Biochemist: The target is an archaeal HTH cro/C1-type domain-containing protein, or possibly one domain of it. Its sequence is: MISKKESYDYVAAKFIPIVRSKAAMVLFSEYGLTQQSISKMLGVSQAEVSKYLSGKGTKDEGIKISDRDIEAFAQSIVIKDEYNAQKIVCGICPKGASKSCHIMIK

The starting nanobody, numbered sequentially along its chain, is: QVQLQESGGGLVQAGGSLRLSCAASAAIIGIIAMGWYRQAPGKERAAAAAAFKGGGTYAADSVKGRFTISRDNAKNTVYLQMNSLKPEDTAVYYCAALVWDDDPQPYWGQGTQVTVSS

The predicted pose of the binder on its target:
């Protein structure tokens, strides 16, 4: 049985960074956005974006997120639809019954 | 400076179709998406559909399967085909152009009224 604290730690430490990394790849490779623009869109440093795009420090550790869901998230970020971006993340989160995924969209 | 010119709105019966078009004046550096937002009476403006620089498209759940967006990048023009229209689609439809280089605020058109009668 997974405690509320363990669900929050998982979301913050594992799930959200993977979502950000995959979204950064989509924004860069499919939409042609600069790392600076991606940094502003995802609310992370440009150094963090550089790490995501180089493949360093982030791996798909058994967390499976469909390409369609990442694409939908990235698009919601671009058009500044924060509600839909949050809805998508909460819908694909393995710990989605917990509200902890709600606090990670920024 | 950027001026978006919408056309194609009007009055149509439920089940009918309309096609909106929006042209951005001059070539704009840094457009990452163009699309349509709509505002029904008493509601906030919300995204309906968008076409992205890389060729992807977005449509809100309420219009998926009924609205199709396309973009002519050479002309900085976006088209919204609206089929199977419903009375709840009644709104002012605003073309928007999104540029992320300096300020991520959308450039807005003046809006075109779409009215769907029952």
């Amino acid at each position: 049985m997974i405690s509320k604290k363990e669900s929050y730690d998982y979301v913050a430490a594992k799930f959200i960074p993977i979502v950000r990394s995959k979204a950064a790849m989509v924004l860069f490779s499919e939409y042609g956005l600069t790392q600076q623009s991606i940094s502003k869109m995802l609310g992370v440093s440009q150094a963090e974006v550089s790490k995501y795009l180089s493949g360093k420090g982030t791996k798909d550790e058994g967390i499976k997120i469909s390409d369609r869901d990442i694409e939908a998230f990235a698009q919601s970020i671009v058009i500044k639809d924060e509600y839909n971006a949050q809805k998508i993340v909460c819908g694909i989160c393995p710990k989605g019954a917990s509200k902890s995924c709600h606090i990670m969209i920024k | 400076q950027v001026q978006l010119q919408e056309s194609g709105g009007g009055l149509v019966q439920a089940g009918g179709s309309l096609r909106l078009s929006c042209a951005a004046s001059a070539a704009i550096i840094g457009i990452i998406a163009m699309g349509w937002y709509r505002q029904a009476p008493g509601k906030e403006r919300a995204a309906a559909a968008a076409a992205f620089k890389g060729g992807g498209t977005y449509a809100a759940d309420s219009v998926k399967g009924r609205f199709t967006i396309s973009r002519d990048n050479a002309k900085n023009t976006v088209y919204l085909q609206m089929n199977s229209l419903k009375p709840e689609d009644t709104a002012v439809y605003y073309c928007a152009a999104l540029v992320w280089d300096d300020d991520p605020q959308p450039y807005w058109g003046q809006g075109t009224q779409v009215t769907v009668s029952s």

Where is the site?

Structural biologist: On a mostly helical surface, where the target's Y31, L33, V78 and I79 offer hydrophobic contacts among polar and charged neighbours. Every structure and outcome here is computed, with no experiment to confirm it.

Biochemist: Each trial builds on the best design so far, the template. First come the binder swaps Y58R and D102R.

Structural biologist: In CDR2, Y58 rests on target I79 and hydrogen-bonds to D81; D102, in CDR3, has no stable partner. The pair is predicted to be strongly deleterious. No reliable pose emerges, so contacts cannot explain why.

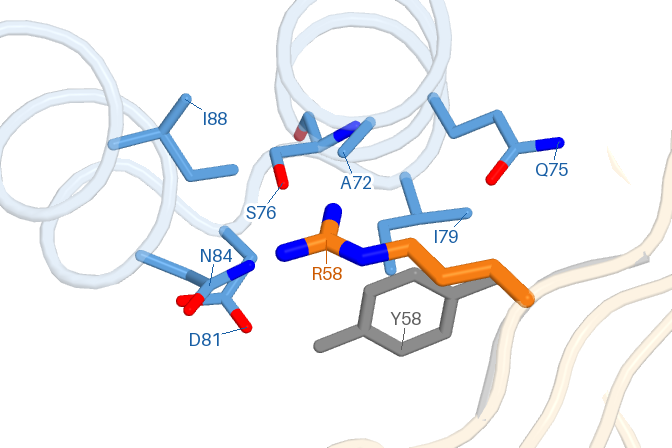
Y58R overlaid on the template's pose near target I79 and D81, with the old side chain gray, the new orange and target residues blue. Dashes in these pictures mark polar contacts in a single prediction; the discussion ignores those that don't recur across predictions.

Biochemist: What about K53Q with L98G?

Structural biologist: CDR2's K53 grazes target Y31, and CDR3's L98 lies against I79. The variant badly underperforms in silico and cannot be placed confidently. Glycine may remove needed hydrophobic bulk.

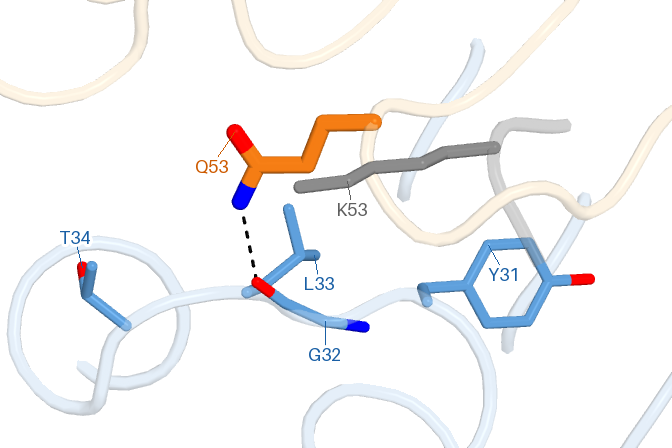
K53Q near target Y31.

Biochemist: And K53T with G54P?

Structural biologist: These CDR2 residues only brush target Y31 and E30, respectively. The swaps are predicted to boost binding, and both enter the template. T53 makes no lasting contact, but P54 sits against E30 and Y31, and binder W100 gains target L33. Proline may stiffen the loop, though its effect is not isolated.

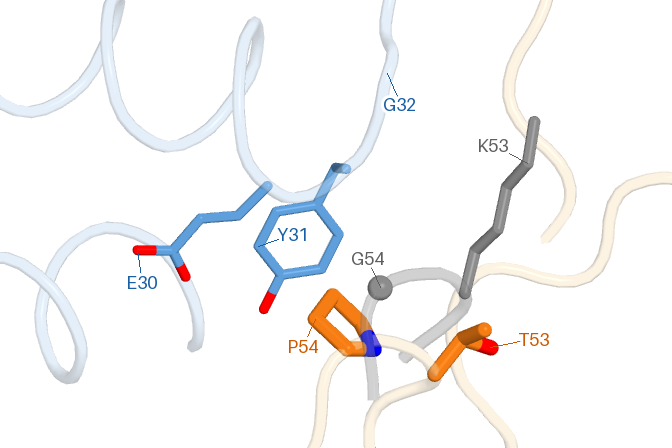
G54P and K53T beside target E30 and Y31.

Biochemist: How do I32Y and F52L fare?

Structural biologist: CDR1's I32 contacts target L33 and V78, while CDR2's F52 spans Y31, Q75, V78 and I79. This design is far less likely to bind, by the model. Y32 adds target M41, but L52 loses V78 and I79, perhaps leaving that hydrophobic patch poorly covered.

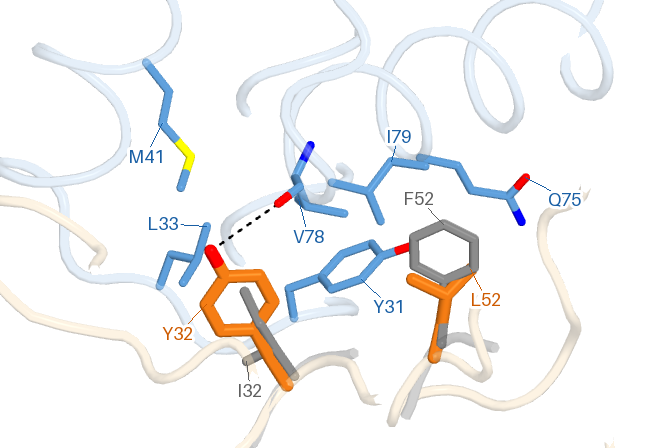
F52L and I32Y among target Y31, M41, V78 and I79.

Biochemist: In CDR3, what about W100F and D101Y?

Structural biologist: W100 leans on target L33, and D101's backbone hydrogen-bonds to S37. The pair is predicted to be neutral, so the template stays. F100 skims L33 and S37, and Y101 skims S37, suggesting neither original side chain is essential.

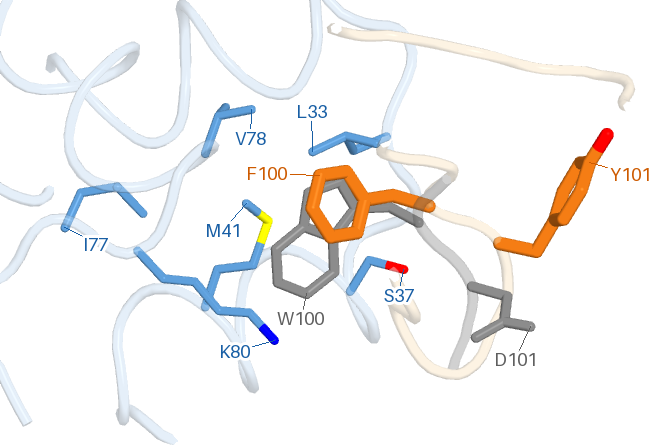
W100F and D101Y near target L33 and S37.

Biochemist: Next, I32T and G56R?

Structural biologist: I32 meets target L33 and V78; CDR2's G56 grazes Q75. The swaps are predicted to diminish binding sharply. R56 forms salt bridges with target E30 and E71, and binder W100 gains V78, but T32 loses L33 and P54 loses E30. The new contacts may not repay the lost packing.

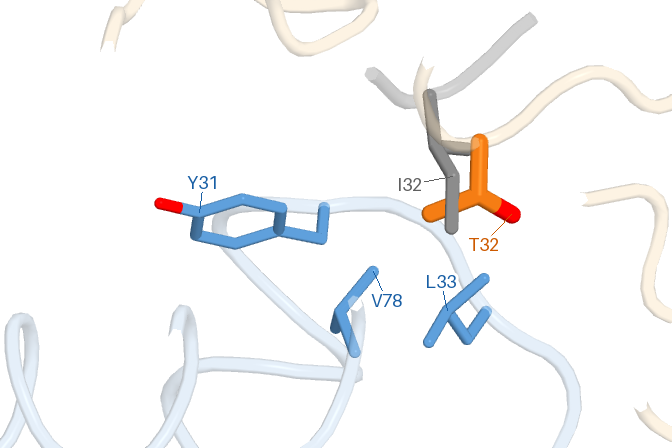
I32T beside target L33 and V78.

Biochemist: What do P54R and Y58S do?

Structural biologist: P54 rests on target E30 and Y31, while Y58 engages I79 and D81. The variant underperforms in silico. R54 keeps both partners and hydrogen-bonds to E30's backbone. S58 only brushes I79, while binder A47 and A50 settle against D81 and I79. Lost rigidity or lost aromatic bulk could be responsible.

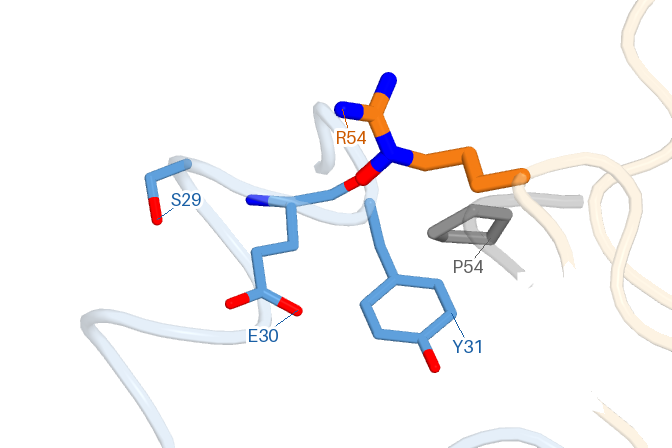
P54R beside target E30 and Y31.

Biochemist: And P54G with W100D?

Structural biologist: P54 contacts target E30 and Y31; W100 contacts L33. This is predicted to be deleterious. D100 retains L33 and hydrogen-bonds to target S37 and the T34 backbone, but G54 has no stable contact, possibly because the loop loosens.

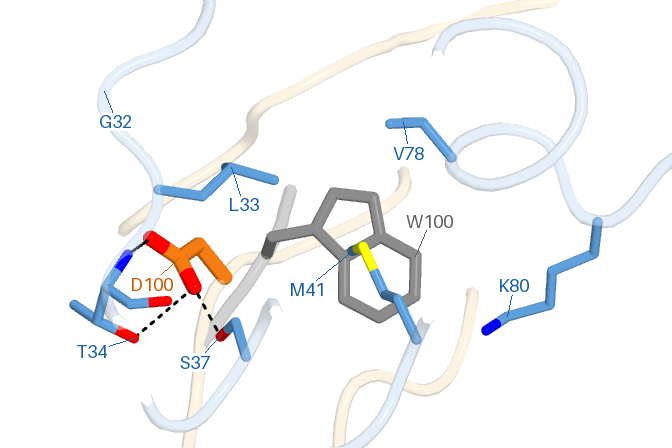
W100D near target L33, T34 and S37.

Biochemist: How about A50P and Y58F?

Structural biologist: CDR2's A50 lightly touches target I79, and Y58 engages I79 and D81. By the model, binding becomes much less likely, with no dependable pose. Proline might distort the strand, and phenylalanine lacks the hydroxyl for bonding to D81, but neither cause is established.

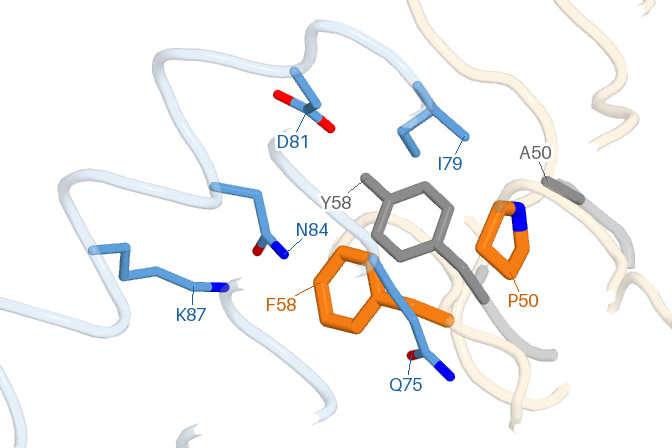
Y58F and A50P overlaid on the template's pose near target I79 and D81.

Biochemist: What happens with F52W and D102E?

Structural biologist: F52 covers target Y31, Q75, V78 and I79. In this template, D102 touches Q36 and its backbone hydrogen-bonds to K40. The pair is predicted to be highly deleterious. The pose is uncertain, so crowding by the larger side chains is only a guess.

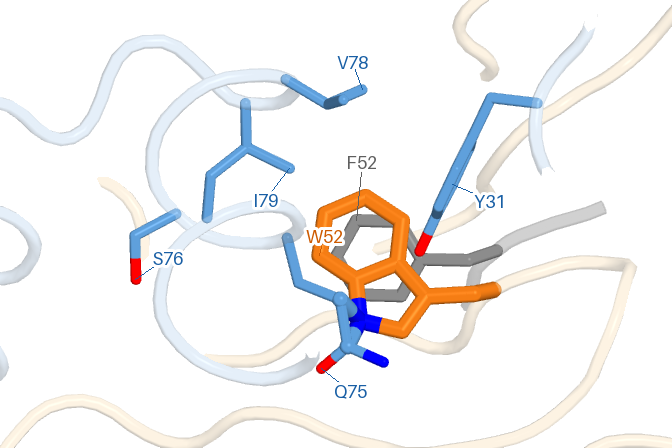
F52W among target Y31, Q75, V78 and I79.

Biochemist: Then P54Y and L98I?

Structural biologist: P54 lies against target E30 and Y31, and L98 against V78 and I79. This design underperforms severely in silico. Y54 keeps only Y31 and I98 only I79, although binder P106 gains K80. Both replacements may fit the surface less closely.

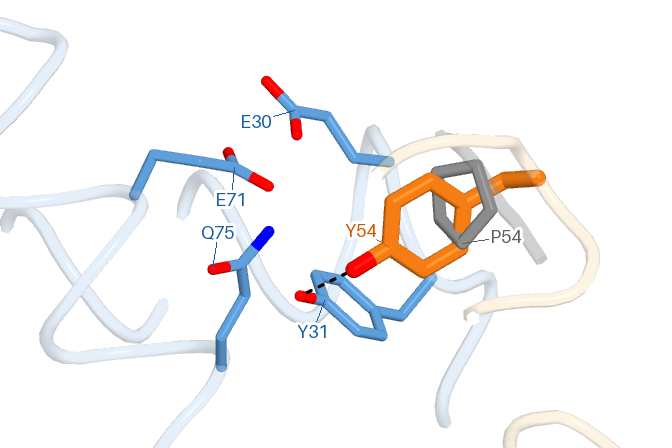
P54Y near target E30 and Y31.

Biochemist: What of P54N with G55Q?

Structural biologist: P54 meets target E30 and Y31, and neighbouring G55 skims Q75. These swaps are predicted to diminish binding greatly. N54 holds only Y31, and Q55 finds no steady partner. The turn may depend on the backbone shapes that proline and glycine allow.

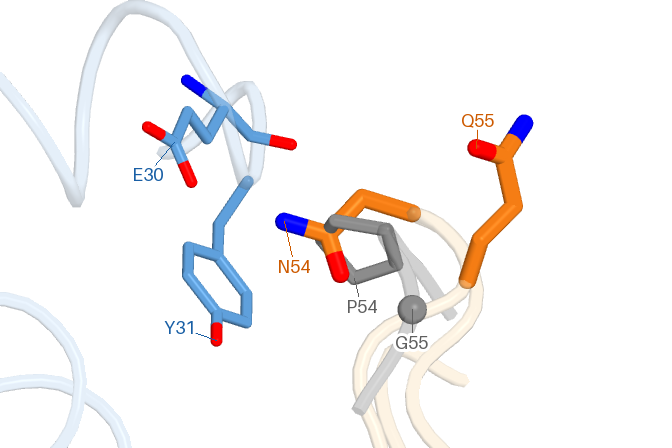
P54N and G55Q beside target E30 and Y31.

Biochemist: And the tyrosine swaps F52Y and L98Y?

Structural biologist: Both original residues contact target V78 and I79, and F52 also reaches Y31 and Q75. The variant is less likely to bind, by the model. Both tyrosines lose V78. Binder Y37 also loses its hydrogen bond to I79's backbone, and Y58 loses I79 and D81, suggesting the added bulk displaces the binder.

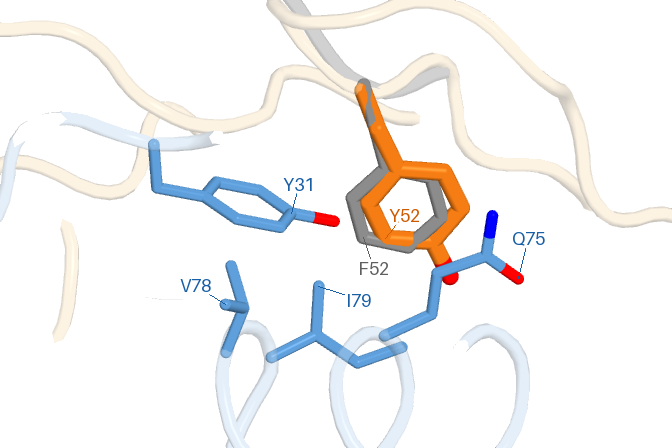
F52Y among target Y31, Q75, V78 and I79.

Biochemist: How do P54K and G56A compare?

Structural biologist: P54 sits on target E30 and Y31; G56 brushes Q75. The combination is predicted to be strongly deleterious. Yet K54 keeps both partners and hydrogen-bonds to E30's backbone, A56 grazes Y31 and Q75, and binder Y58 gains packing against D81. The contacts don't explain this result.

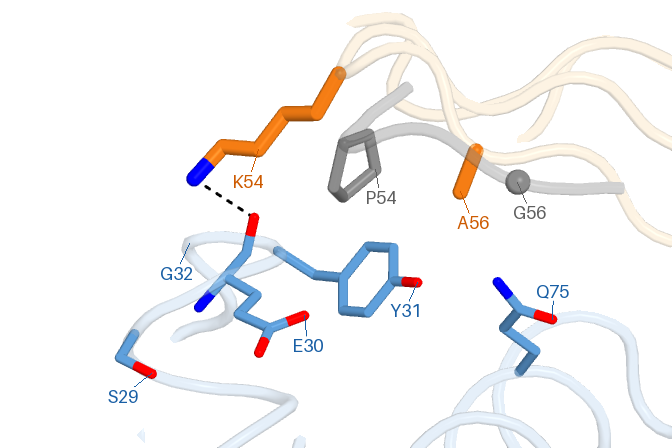
P54K and G56A near target E30, Y31 and Q75.

Biochemist: What if P54Y comes with D102T?

Structural biologist: P54 contacts target E30 and Y31, while D102 engages Q36 and K40. In silico, this greatly underperforms. Y54 rests on Y31 and hydrogen-bonds to it and Q75, but loses E30; T102 keeps only Q36. Removing a negative charge near K40 may add to the cost.

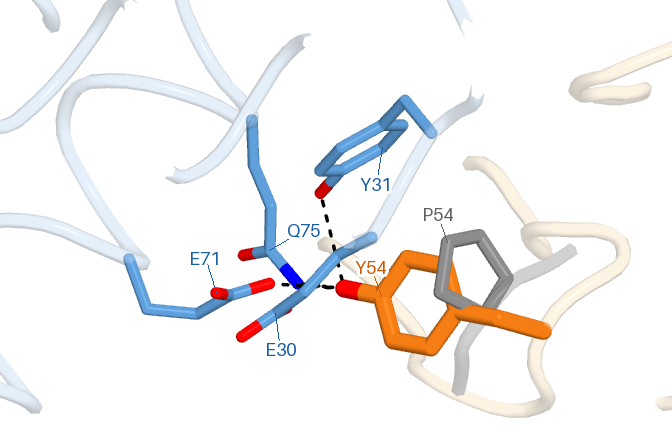
P54Y beside target Y31 and Q75.

Biochemist: What about W100P and D101G?

Structural biologist: W100 rests on target L33, and D101's backbone bonds to S37. The pair is predicted to be beneficial and joins the template. P100 just brushes L33, while G101 keeps the backbone bond, which needs no side chain. The contacts show no gain, so a better loop shape is one possibility.

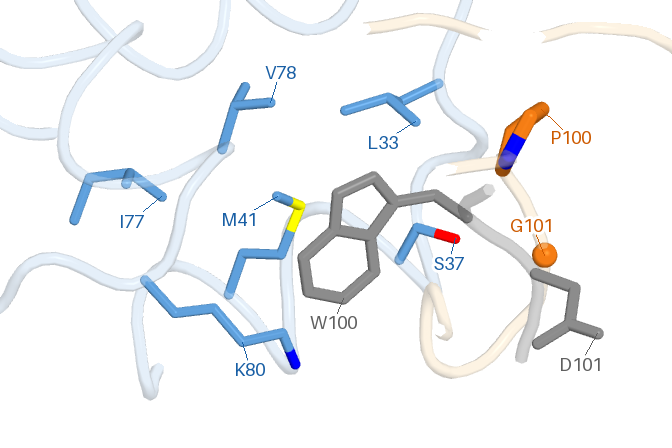
W100P and D101G near target L33 and S37.

Biochemist: And F52M with L98V?

Structural biologist: F52 spans target Y31, Q75, V78 and I79; L98 now contacts V78. The swaps are predicted to be neutral and are not kept. M52 preserves all those partners, while V98 only grazes V78. Flexible methionine can apparently fill the ring's place.

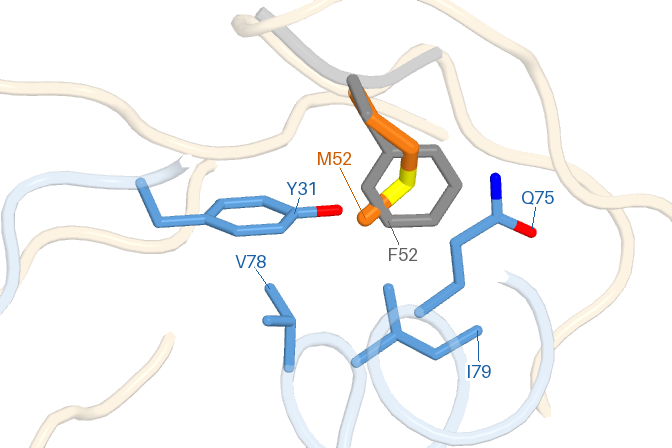
F52M among target Y31, Q75, V78 and I79.

Biochemist: How about Y58S and P104V?

Structural biologist: Y58 lies against target I79 and N84 and hydrogen-bonds to D81. CDR3's P104 contacts S37 and M41, and its backbone bonds to K80. This variant outperforms in silico and becomes the template. S58 skims Q75 and I79, and V104 keeps M41. The sparser contacts don't explain the gain, though CDR3 may settle better without that proline.

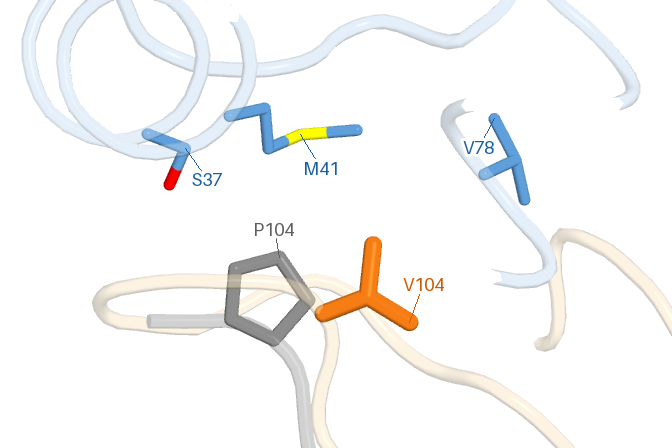
P104V near target S37, M41 and V78.

Biochemist: Which design is best overall?

Structural biologist: That one, carrying K53T, G54P, Y58S, W100P, D101G and P104V. By the model, it is far more likely to bind than the start, and its pose is confident. Its sequence is: QVQLQESGGGLVQAGGSLRLSCAASAAIIGIIAMGWYRQAPGKERAAAAAAFTPGGTSAADSVKGRFTISRDNAKNTVYLQMNSLKPEDTAVYYCAALVPGDDVQPYWGQGTQVTVSS

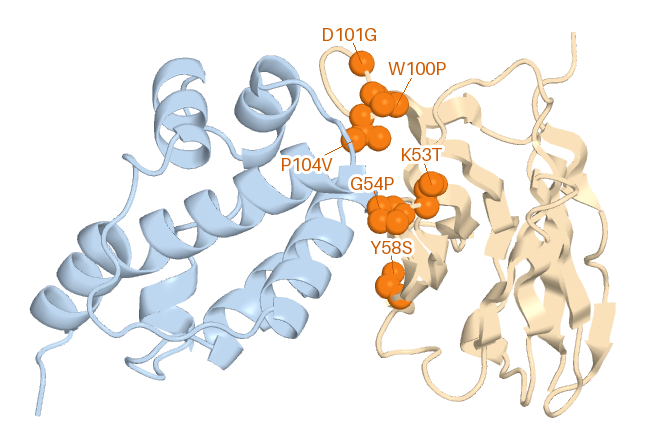
The final complex, with the target pale blue, the binder pale orange and side chains that differ from the start as orange spheres.

Biochemist: So what does this target want from a binder?

Structural biologist: The predictions favor closely fitted hydrophobic cover over target Y31, V78 and I79. The binder supplies isoleucine at 32, phenylalanine at 52 and leucine at 98, with methionine at 52 and valine at 98 tolerated together. Binder A47 and A50 also lie against I79, and framework Y37 hydrogen-bonds to its backbone.

They favor proline at binder 54, against target E30 and Y31: every variant replacing it underperforms, though always alongside another swap. In CDR3, P100 meets target L33, G101's backbone bonds to S37, and V104 covers M41. Binder aspartates 61, 102 and 103 form salt bridges with target K87, K40 and K80, respectively.

They disfavor designs with larger aromatics or leucine at binder 52, tyrosine or threonine at 32, glycine, isoleucine or tyrosine at 98, or a replacement for D102. Because swaps come in pairs, these preferences are inferences: Y58S appears in both a predicted loss and a predicted gain.